# Design review of a nanobody against a Mesorhizobium DUF2267 protein

The starting design was a 112-residue nanobody (VHH) that sat against a largely helical surface of its target, the DUF2267 domain-containing protein from Mesorhizobium sp. Pch-S. Every structure and outcome described here was computed, and none was measured.

Target sequence: MVSTGSHTYNDFTRAAEQAQHWVNELAEDMGWDEHDALRLLRTVLHAIRDWLSIEEVADLSSQLPTLIRGLFFEGWTADEPVRDRNKRDFVIRVRHGFGYDPNLDYDRAISAVFTLLDRHVSHGEIVQVRHSMKKALRQLWPHL

Starting nanobody: EVQLVESGGGLVQAGGSLRLSCVASGITSGLGFVAWYRQPPGNERDWVATIFGSITIYADSVKGRFTVSRDNAKNTLYLQMNSLEPEDTATYYCWDFFRKIWGQGTLVTVSS

Computed backbone of the complex, before any changes:
């Protein structure tokens, strides 16, 4: 590429900075390095995606930074959402995607990602996402 | 003492192919957020391609011609460059976003 325009360079630079910021926030909240935080973020976003209808997936994705949205849609087949959307099955999906770790508190890990989303996604959209979840799972979101 | 070292650059005729490697030493966590950049002679460093977790993205100028990939067992980032054009002539650098370190670069020259 021979373009010297700051617009082209700044577009990617800003996307990378936003993605790095989200991963760093999660890493700090968990006390983890960024690589583990990224792996957690990926698997929780995939679980959320699987709990949502196609319309709800589209709505949430519109508020994700470009690289985070890429992770969100990775491998998605646009199937119907999970039929019984209970907390136990959500946690199982996260555990399978992240990898089994007997010392990991998955409720805490999931809550950290929910808190990250709550900080960055509009309140109205967070309310919609929470309404797609049953009470036990909804309780992992921060109280407003 | 984390280091990134690029290799695989050289002289190639237009239409040719090259595969660049970037070996990371001194790391224990792998390559989670990494990119290739290039600096054409007399110009600023430009973004080429990125791996972020499991996804890849490319600058418009290289889409369909370049493929970025990673071998976690070898802590190595690759750039497969096909259908090379004279405009691809540059020093190619790898960058690690989490560790904020650059490699030393490898020169690619594409002759017409």
């Amino acid at each position: 590429m021979v373009s010297t325009g700051s617009h082209t360079y700044n577009d990617f630079t800003r996307a990378a900075e936003q993605a790095q910021h989200w991963v760093n926030e999660l890493a700090e909240d968990m006390g983890w390095d960024e690589h583990d935080a990224l792996r957690l973020l990926r698997t929780v976003l995939h679980a959320i995606r699987d709990w949502l209808s196609i319309e709800e997936v589209a709505d949430l994705s519109s508020q994700l930074p470009t690289l985070i949205r890429g992770l969100f849609f990775e491998g998605w087949t646009a199937d119907e959402p999970v039929r019984d959307r209970n907390k136990r099955d959500f946690v199982i999906r996260v555990r399978h995607g992240f990898g089994y770790d007997p010392n990991l508190d998955y409720d805490r890990a999931i809550s950290a990602v929910f808190t990250l989303l709550d900080r960055h996604v509009s309140h109205g959209e967070i309310v919609q996402v929470r309404h797609s979840m049953k009470k036990a799972l909804r309780q992992l979101w921060p109280h407003l | 003492e984390v280091q990134l070292v690029e290799s695989g650059g050289g002289l190639v005729q237009a239409g040719g192919s090259l595969r660049l490697s970037c070996v990371a030493s001194g790391i224990t966590s792998g390559l989670g957020f990494v990119a290739w950049y290039r600096q054409p002679p007399g110009n600023e460093r430009d973004w080429v391609a990125t791996i972020f977790g499991s996804i890849t993205i490319y600058a418009d100028s290289v889409k369909g011609r370049f493929t970025v990939s990673r071998d976690n067992a070898k802590n190595t980032l690759y750039l497969q460059m096909n259908s090379l054009e004279p405009e691809d002539t540059a020093t190619y650098y790898c960058w690690d976003f989490f560790r904020k370190i650059w490699g030393q670069g490898t020169l690619v020259t594409v002759s017409s």

Residues are numbered sequentially along each chain, not by an antibody scheme. All three binding loops reached the target. The binder's Phe33 in CDR1, Phe52 in CDR2, and Phe97 and Phe98 in CDR3 covered a mostly nonpolar patch that included the target's Ala16, Ala19, Val23, Leu38 and Leu67. The binder's Thr50, Ile57 and framework Trp47 gathered around target Phe12. Hydrogen bonds tied CDR1 to the target's Asp33 and His35, CDR2 to its Arg42 and Glu74, and CDR3 to its Gln20. This nanobody was the first working design, meaning the best so far, on which each substitution was made and against which it was judged.

Round 1. Changing glycine 53 to tyrosine in CDR2 was expected to give a weaker binder. The glycine had only grazed target Leu38, whereas the tyrosine lay against Leu38, Arg39, Arg42 and Leu71. Next door, however, binder Ser54 lost its hydrogen bond to target Arg42. The ring probably disturbed a polar contact worth more than the added packing.

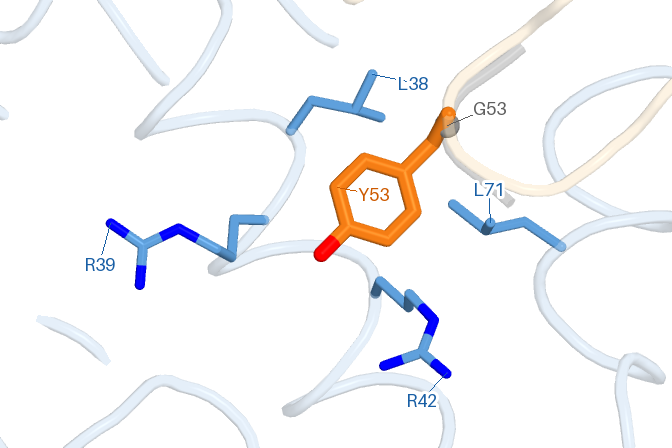
Glycine 53 to tyrosine, with the old side chain in gray, the new one in orange and the target's Leu38, Arg39, Arg42 and Leu71 in blue. The close-ups each come from a single predicted structure, whose polar contacts are dashed; the text follows the consensus of the predictions, so the two can differ.

Round 2. With phenylalanine 52 changed to valine in CDR2, the nanobody was expected to be a far weaker binder. The ring had nestled among the target's Ala19, Val23, Leu38, Leu67, Ile68 and Leu71, and the variant could not be placed reliably on the target. Valine is also hydrophobic, but was presumably too short to fill this space.

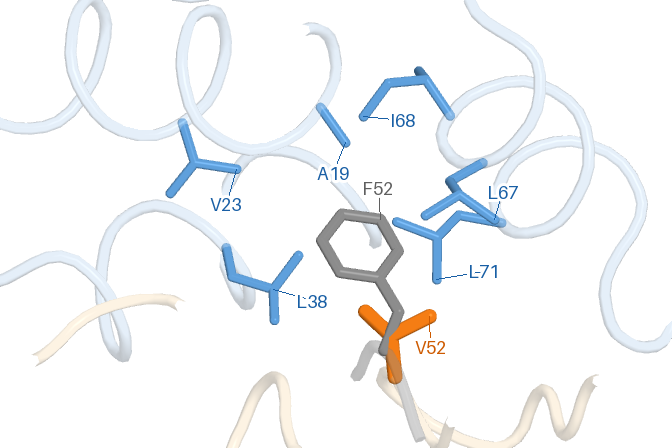
Phenylalanine 52 to valine, among the target's Ala19, Val23, Leu38, Leu67, Ile68 and Leu71.

Round 3. The substitution of serine 29 to leucine in CDR1 was expected to make a much weaker binder. The serine had hydrogen-bonded to target Asp33 and rested against His35, while the leucine variant gave no dependable complex. A larger side chain with no hydroxyl may have been a poor match for this polar spot.

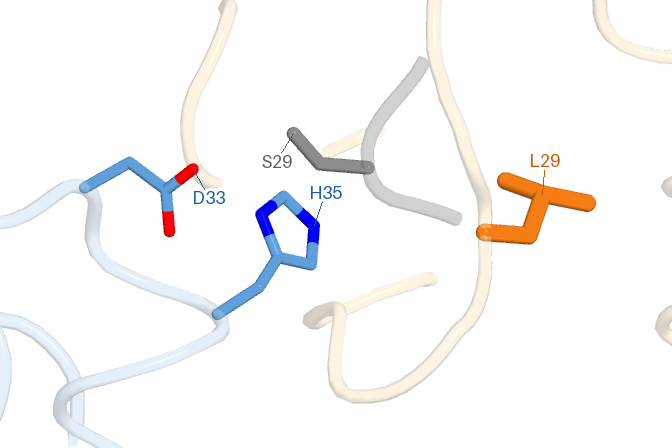
Serine 29 to leucine, overlaid on the working design's pose beside the target's Asp33 and His35.

Round 4. At the same position, serine 29 to phenylalanine yielded what was expected to be a weaker binder. The ring made no hydrogen bond to target Asp33 and only brushed His35, and binder Ile55 lost contact with target Glu74. Together with the leucine result, this suggested that the position suited a small polar residue, though the contacts did not explain why leucine fared worse.

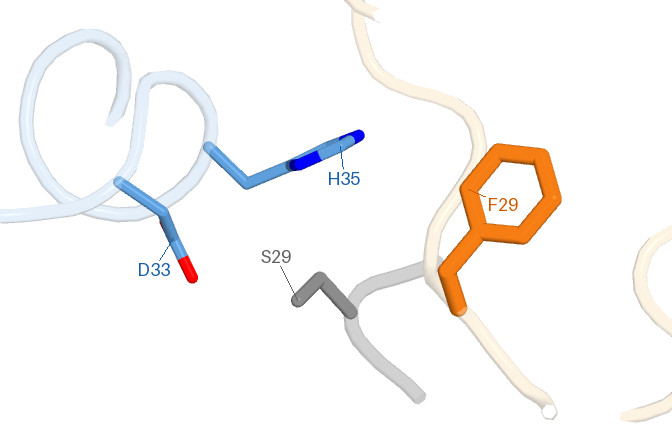
Serine 29 to phenylalanine, near the target's Asp33 and His35.

Round 5. In CDR3, phenylalanine 97 went to tyrosine, and a weaker binder was expected. The backbone hydrogen bond to target Gln20 and the contact with Ala16 survived, but the packing against Phe12 did not. In CDR2, Ser54 also lost its bond to target Arg42, and Ile55 its contact with target Glu74. Making room for the hydroxyl may have shifted the nanobody enough to affect another loop.

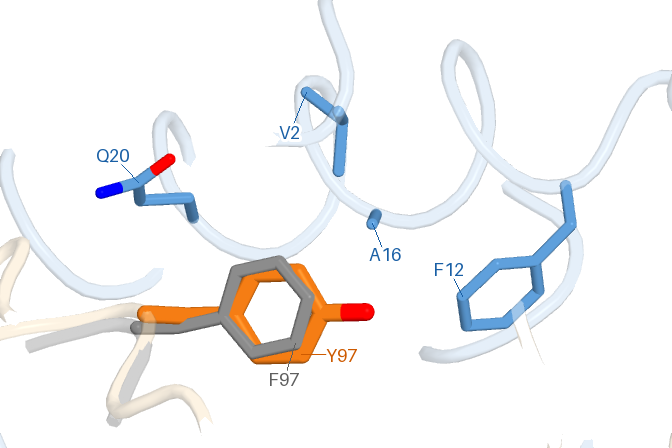
Phenylalanine 97 to tyrosine, with the target's Val2, Phe12, Ala16 and Gln20.

Round 6. Isoleucine 55 to leucine, in CDR2, left the expected binding strength about the same. Leucine kept the contacts with the target's Gly70 and Leu71 and gave up the one with Glu74, which therefore seemed to matter little. The working design retained isoleucine.

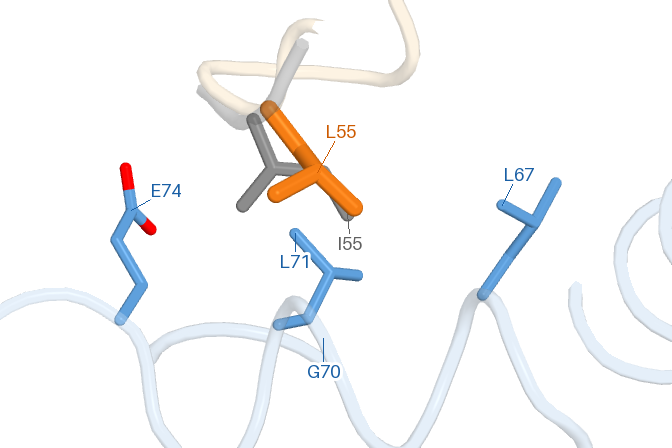
Isoleucine 55 to leucine, beside the target's Leu67, Gly70, Leu71 and Glu74.

Round 7. The variant carrying isoleucine 57 to valine in CDR2 was expected to be a stronger binder. Both side chains lay against the target's Phe12 and Leu67, so the contacts alone did not account for the gain. Valine, one carbon smaller, may have fitted the same nonpolar site with less crowding. Val57 was carried forward into the working design.

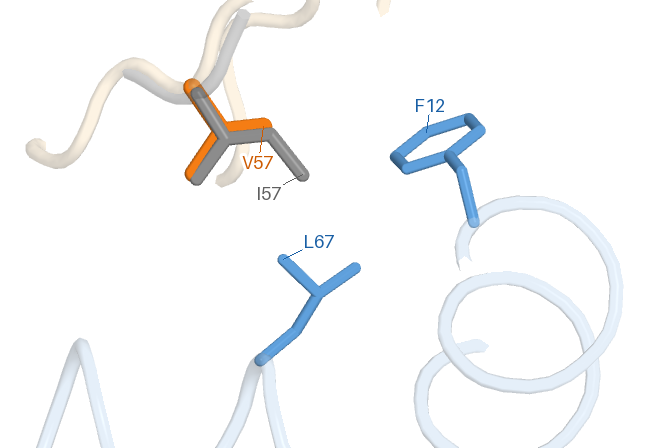
Isoleucine 57 to valine, next to the target's Phe12 and Leu67.

Round 8. Taking the new valine 57 to glutamate was expected to produce a far weaker binder. Where valine had touched the target's Phe12 and Leu67, glutamate left the nanobody without a trustworthy placement. The likely cause was the cost of drawing a charged group out of water and setting it against hydrophobic side chains. Val57 stayed.

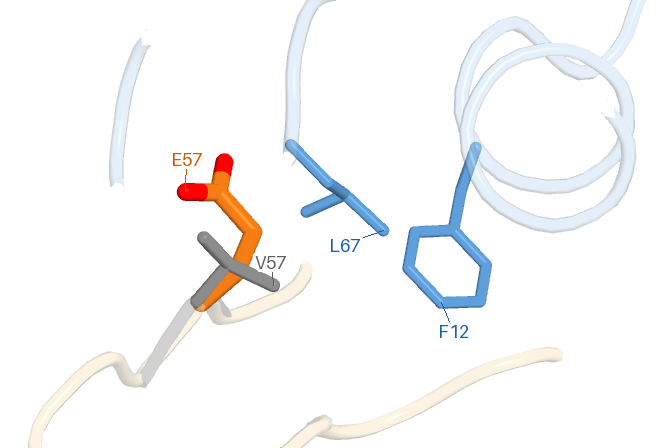
Valine 57 to glutamate, superimposed on the working design's pose with the target's Phe12 and Leu67.

Round 9. When isoleucine 55 was changed to valine, the result was expected to be neither a stronger nor a weaker binder. Like leucine, valine held on to the target's Gly70 and Leu71 while losing Glu74. The position appeared to accept any of these branched aliphatic side chains, and isoleucine again remained.

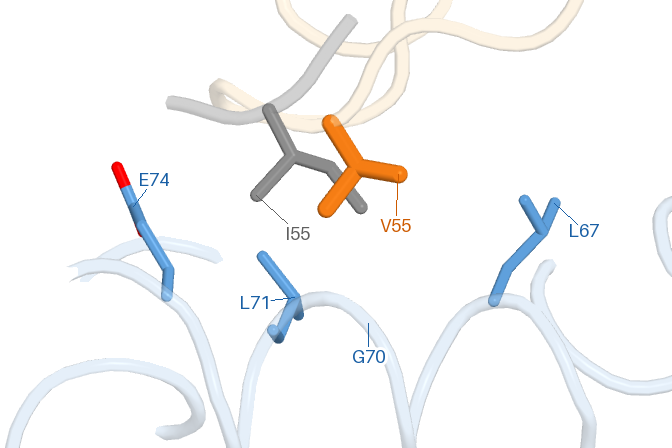
Isoleucine 55 to valine, with the target's Leu67, Gly70, Leu71 and Glu74.

Round 10. Phenylalanine 98 to serine, in CDR3, made for a much weaker expected binder. The ring had spanned the target's Val23, Glu34, His35 and Leu38, and without it the bound arrangement was uncertain. A small polar side chain probably could not replace the broad surface that linked the hydrophobic patch to the region around His35.

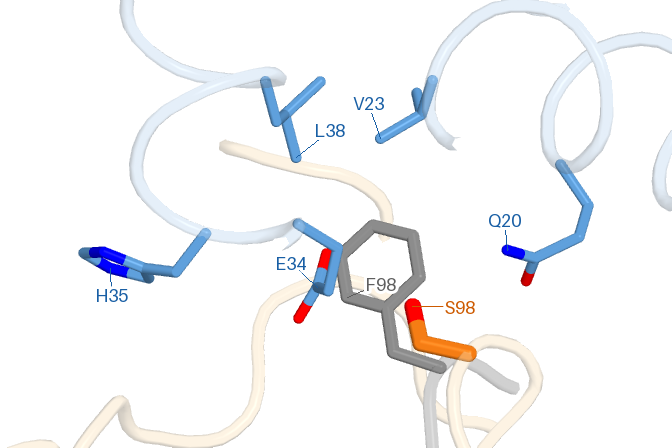
Phenylalanine 98 to serine, among the target's Gln20, Val23, Glu34, His35 and Leu38.

Round 11. After a change of isoleucine 55 to methionine, the design was expected to be a far weaker binder. Methionine still met target Gly70 but lost Leu71 as well as Glu74. Since leucine and valine had shed the Glu74 contact without penalty, the loss of Leu71 was the likelier cause. A long, flexible chain may have settled against it less well than a compact, branched one.

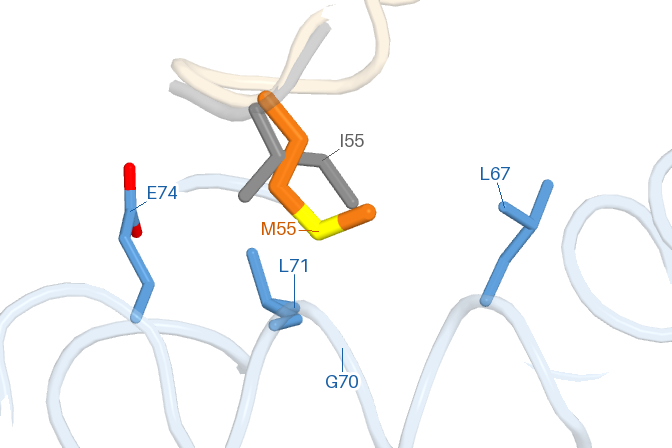
Isoleucine 55 to methionine, near the target's Leu67, Gly70, Leu71 and Glu74.

Round 12. In CDR1, phenylalanine 33 to tyrosine was expected to leave a much weaker binder. The phenylalanine had lain across the target's Ala16, Ala19, Gln20 and Leu67, and no reliable placement emerged for the variant. Alanines let a ring approach a helix closely, so the added hydroxyl may have found neither room nor a hydrogen-bond partner.

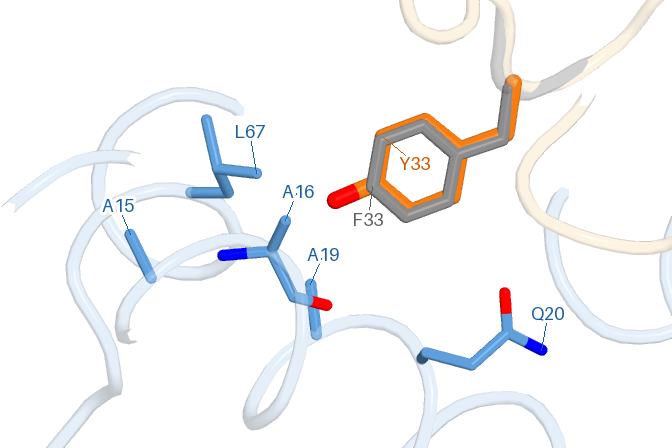
Phenylalanine 33 to tyrosine, overlaid on the working design's pose with the target's Ala15, Ala16, Ala19, Gln20 and Leu67.

Round 13. Threonine 50 in CDR2 was changed to phenylalanine, and the expectation was a far weaker binder. The threonine had touched target Phe12, but the variant's position on the target could not be established. The binder's Trp47, Val57 and Phe97 already surrounded Phe12, so another ring probably overfilled the site.

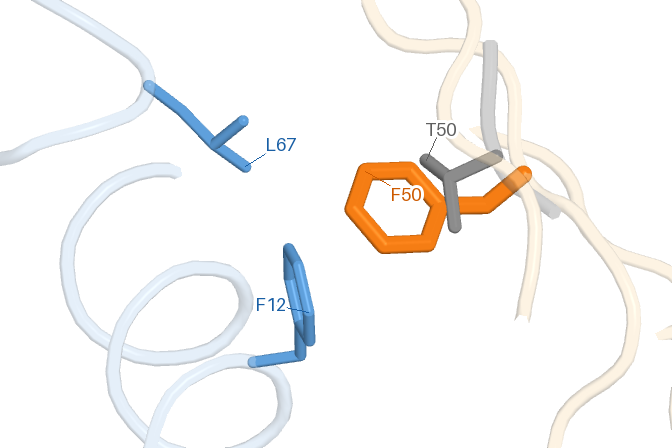
Threonine 50 to phenylalanine, beside the target's Phe12 and Leu67.

Round 14. Glycine 30 to serine, in CDR1, gave a design expected to be a weaker binder. The backbone hydrogen bond to target His35 persisted, but the binder's neighbouring Ser29 lost its bond to target Asp33. Glycine allows backbone shapes that other residues resist, so adding a side chain may have bent the loop unfavorably.

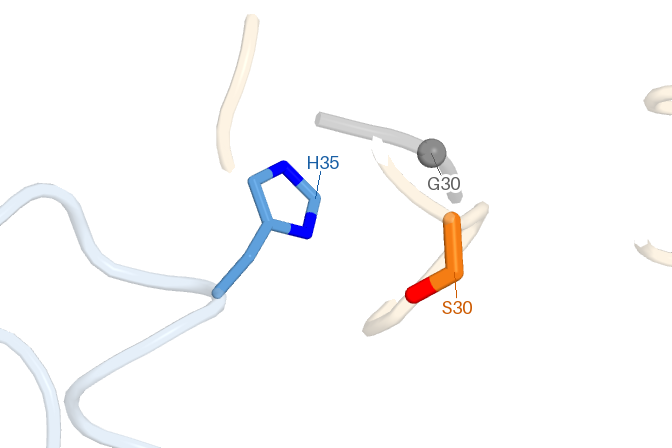
Glycine 30 to serine, next to the target's His35.

Round 15. Changing glycine 53 to leucine in CDR2 was expected to result in a much weaker binder. Glycine had made only glancing contact with target Leu38, and leucine yielded no convincing complex. As tyrosine had also done poorly, the position seemed to need glycine's small size or backbone freedom, despite the hydrophobic target residues nearby.

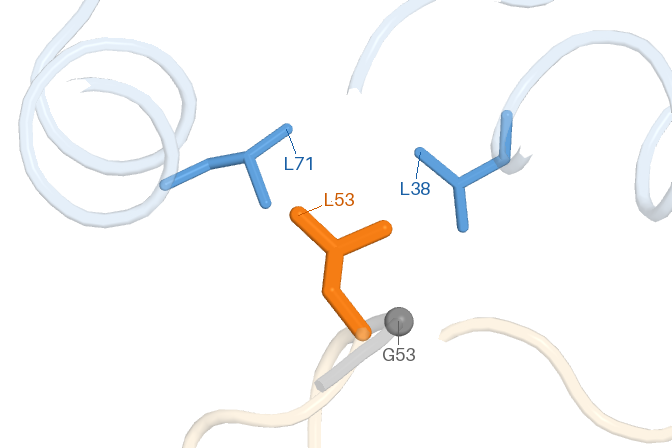
Glycine 53 to leucine, with the target's Leu38 and Leu71.

Round 16. With glycine 32 changed to aspartate in CDR1, a stronger binder was expected. Glycine had reached target His35 through a backbone hydrogen bond, whereas aspartate both hydrogen-bonded to the histidine and rested against it. Binder Arg99 in CDR3 also gained a hydrogen bond to His35, while Ser29 lost its bond to target Asp33. A carboxylate is a good partner for a histidine ring, and the fuller engagement of His35 apparently outweighed that loss. Asp32 joined the working design.

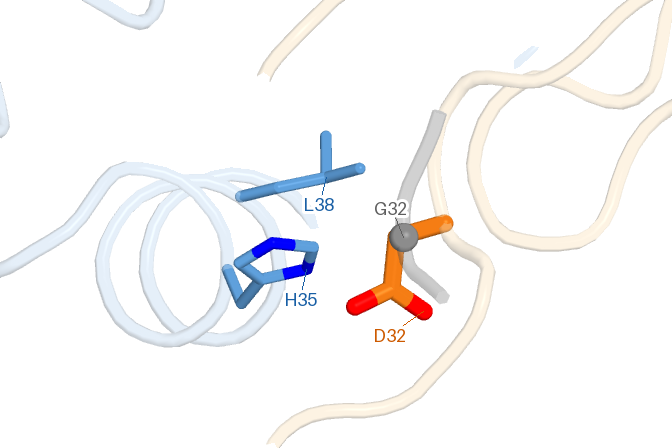
Glycine 32 to aspartate, near the target's His35 and Leu38.

The best design overall combined isoleucine 57 to valine with glycine 32 to aspartate. It was expected to be a far stronger binder than the starting nanobody, and its interface was predicted with confidence.

Final nanobody: EVQLVESGGGLVQAGGSLRLSCVASGITSGLDFVAWYRQPPGNERDWVATIFGSITVYADSVKGRFTVSRDNAKNTLYLQMNSLEPEDTATYYCWDFFRKIWGQGTLVTVSS

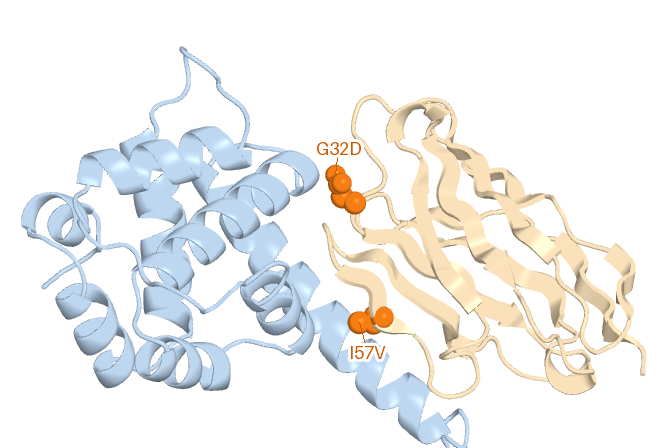
The whole final complex, with the target in pale blue, the binder in pale orange and the substituted Asp32 and Val57 side chains as orange spheres.

Against this target, the predictions favored a closely fitted hydrophobic core built on the binder's Phe33, Phe52, Phe97 and Phe98. Phenylalanine did better than a smaller residue at 52 and 98, and better than tyrosine at 33 and 97. Beside these rings, compact side chains were preferred: threonine at 50 and valine at 57 against target Phe12, and isoleucine, leucine or valine at 55 against target Leu71.

Among the polar contacts, the predictions favored aspartate at binder position 32, engaging target His35 together with binder Arg99, and they favored keeping serine at 29 and glycine at 30 and 53. The binder's Ser54, bonded to target Arg42 and Glu74, and its Trp47, against target Phe12, belonged to the final interface but were never varied. The changes to avoid, on these predictions, were bulk at 29, 50 or 53, a negative charge at 57, methionine at 55, and shrinking the core rings or adding hydroxyls to them.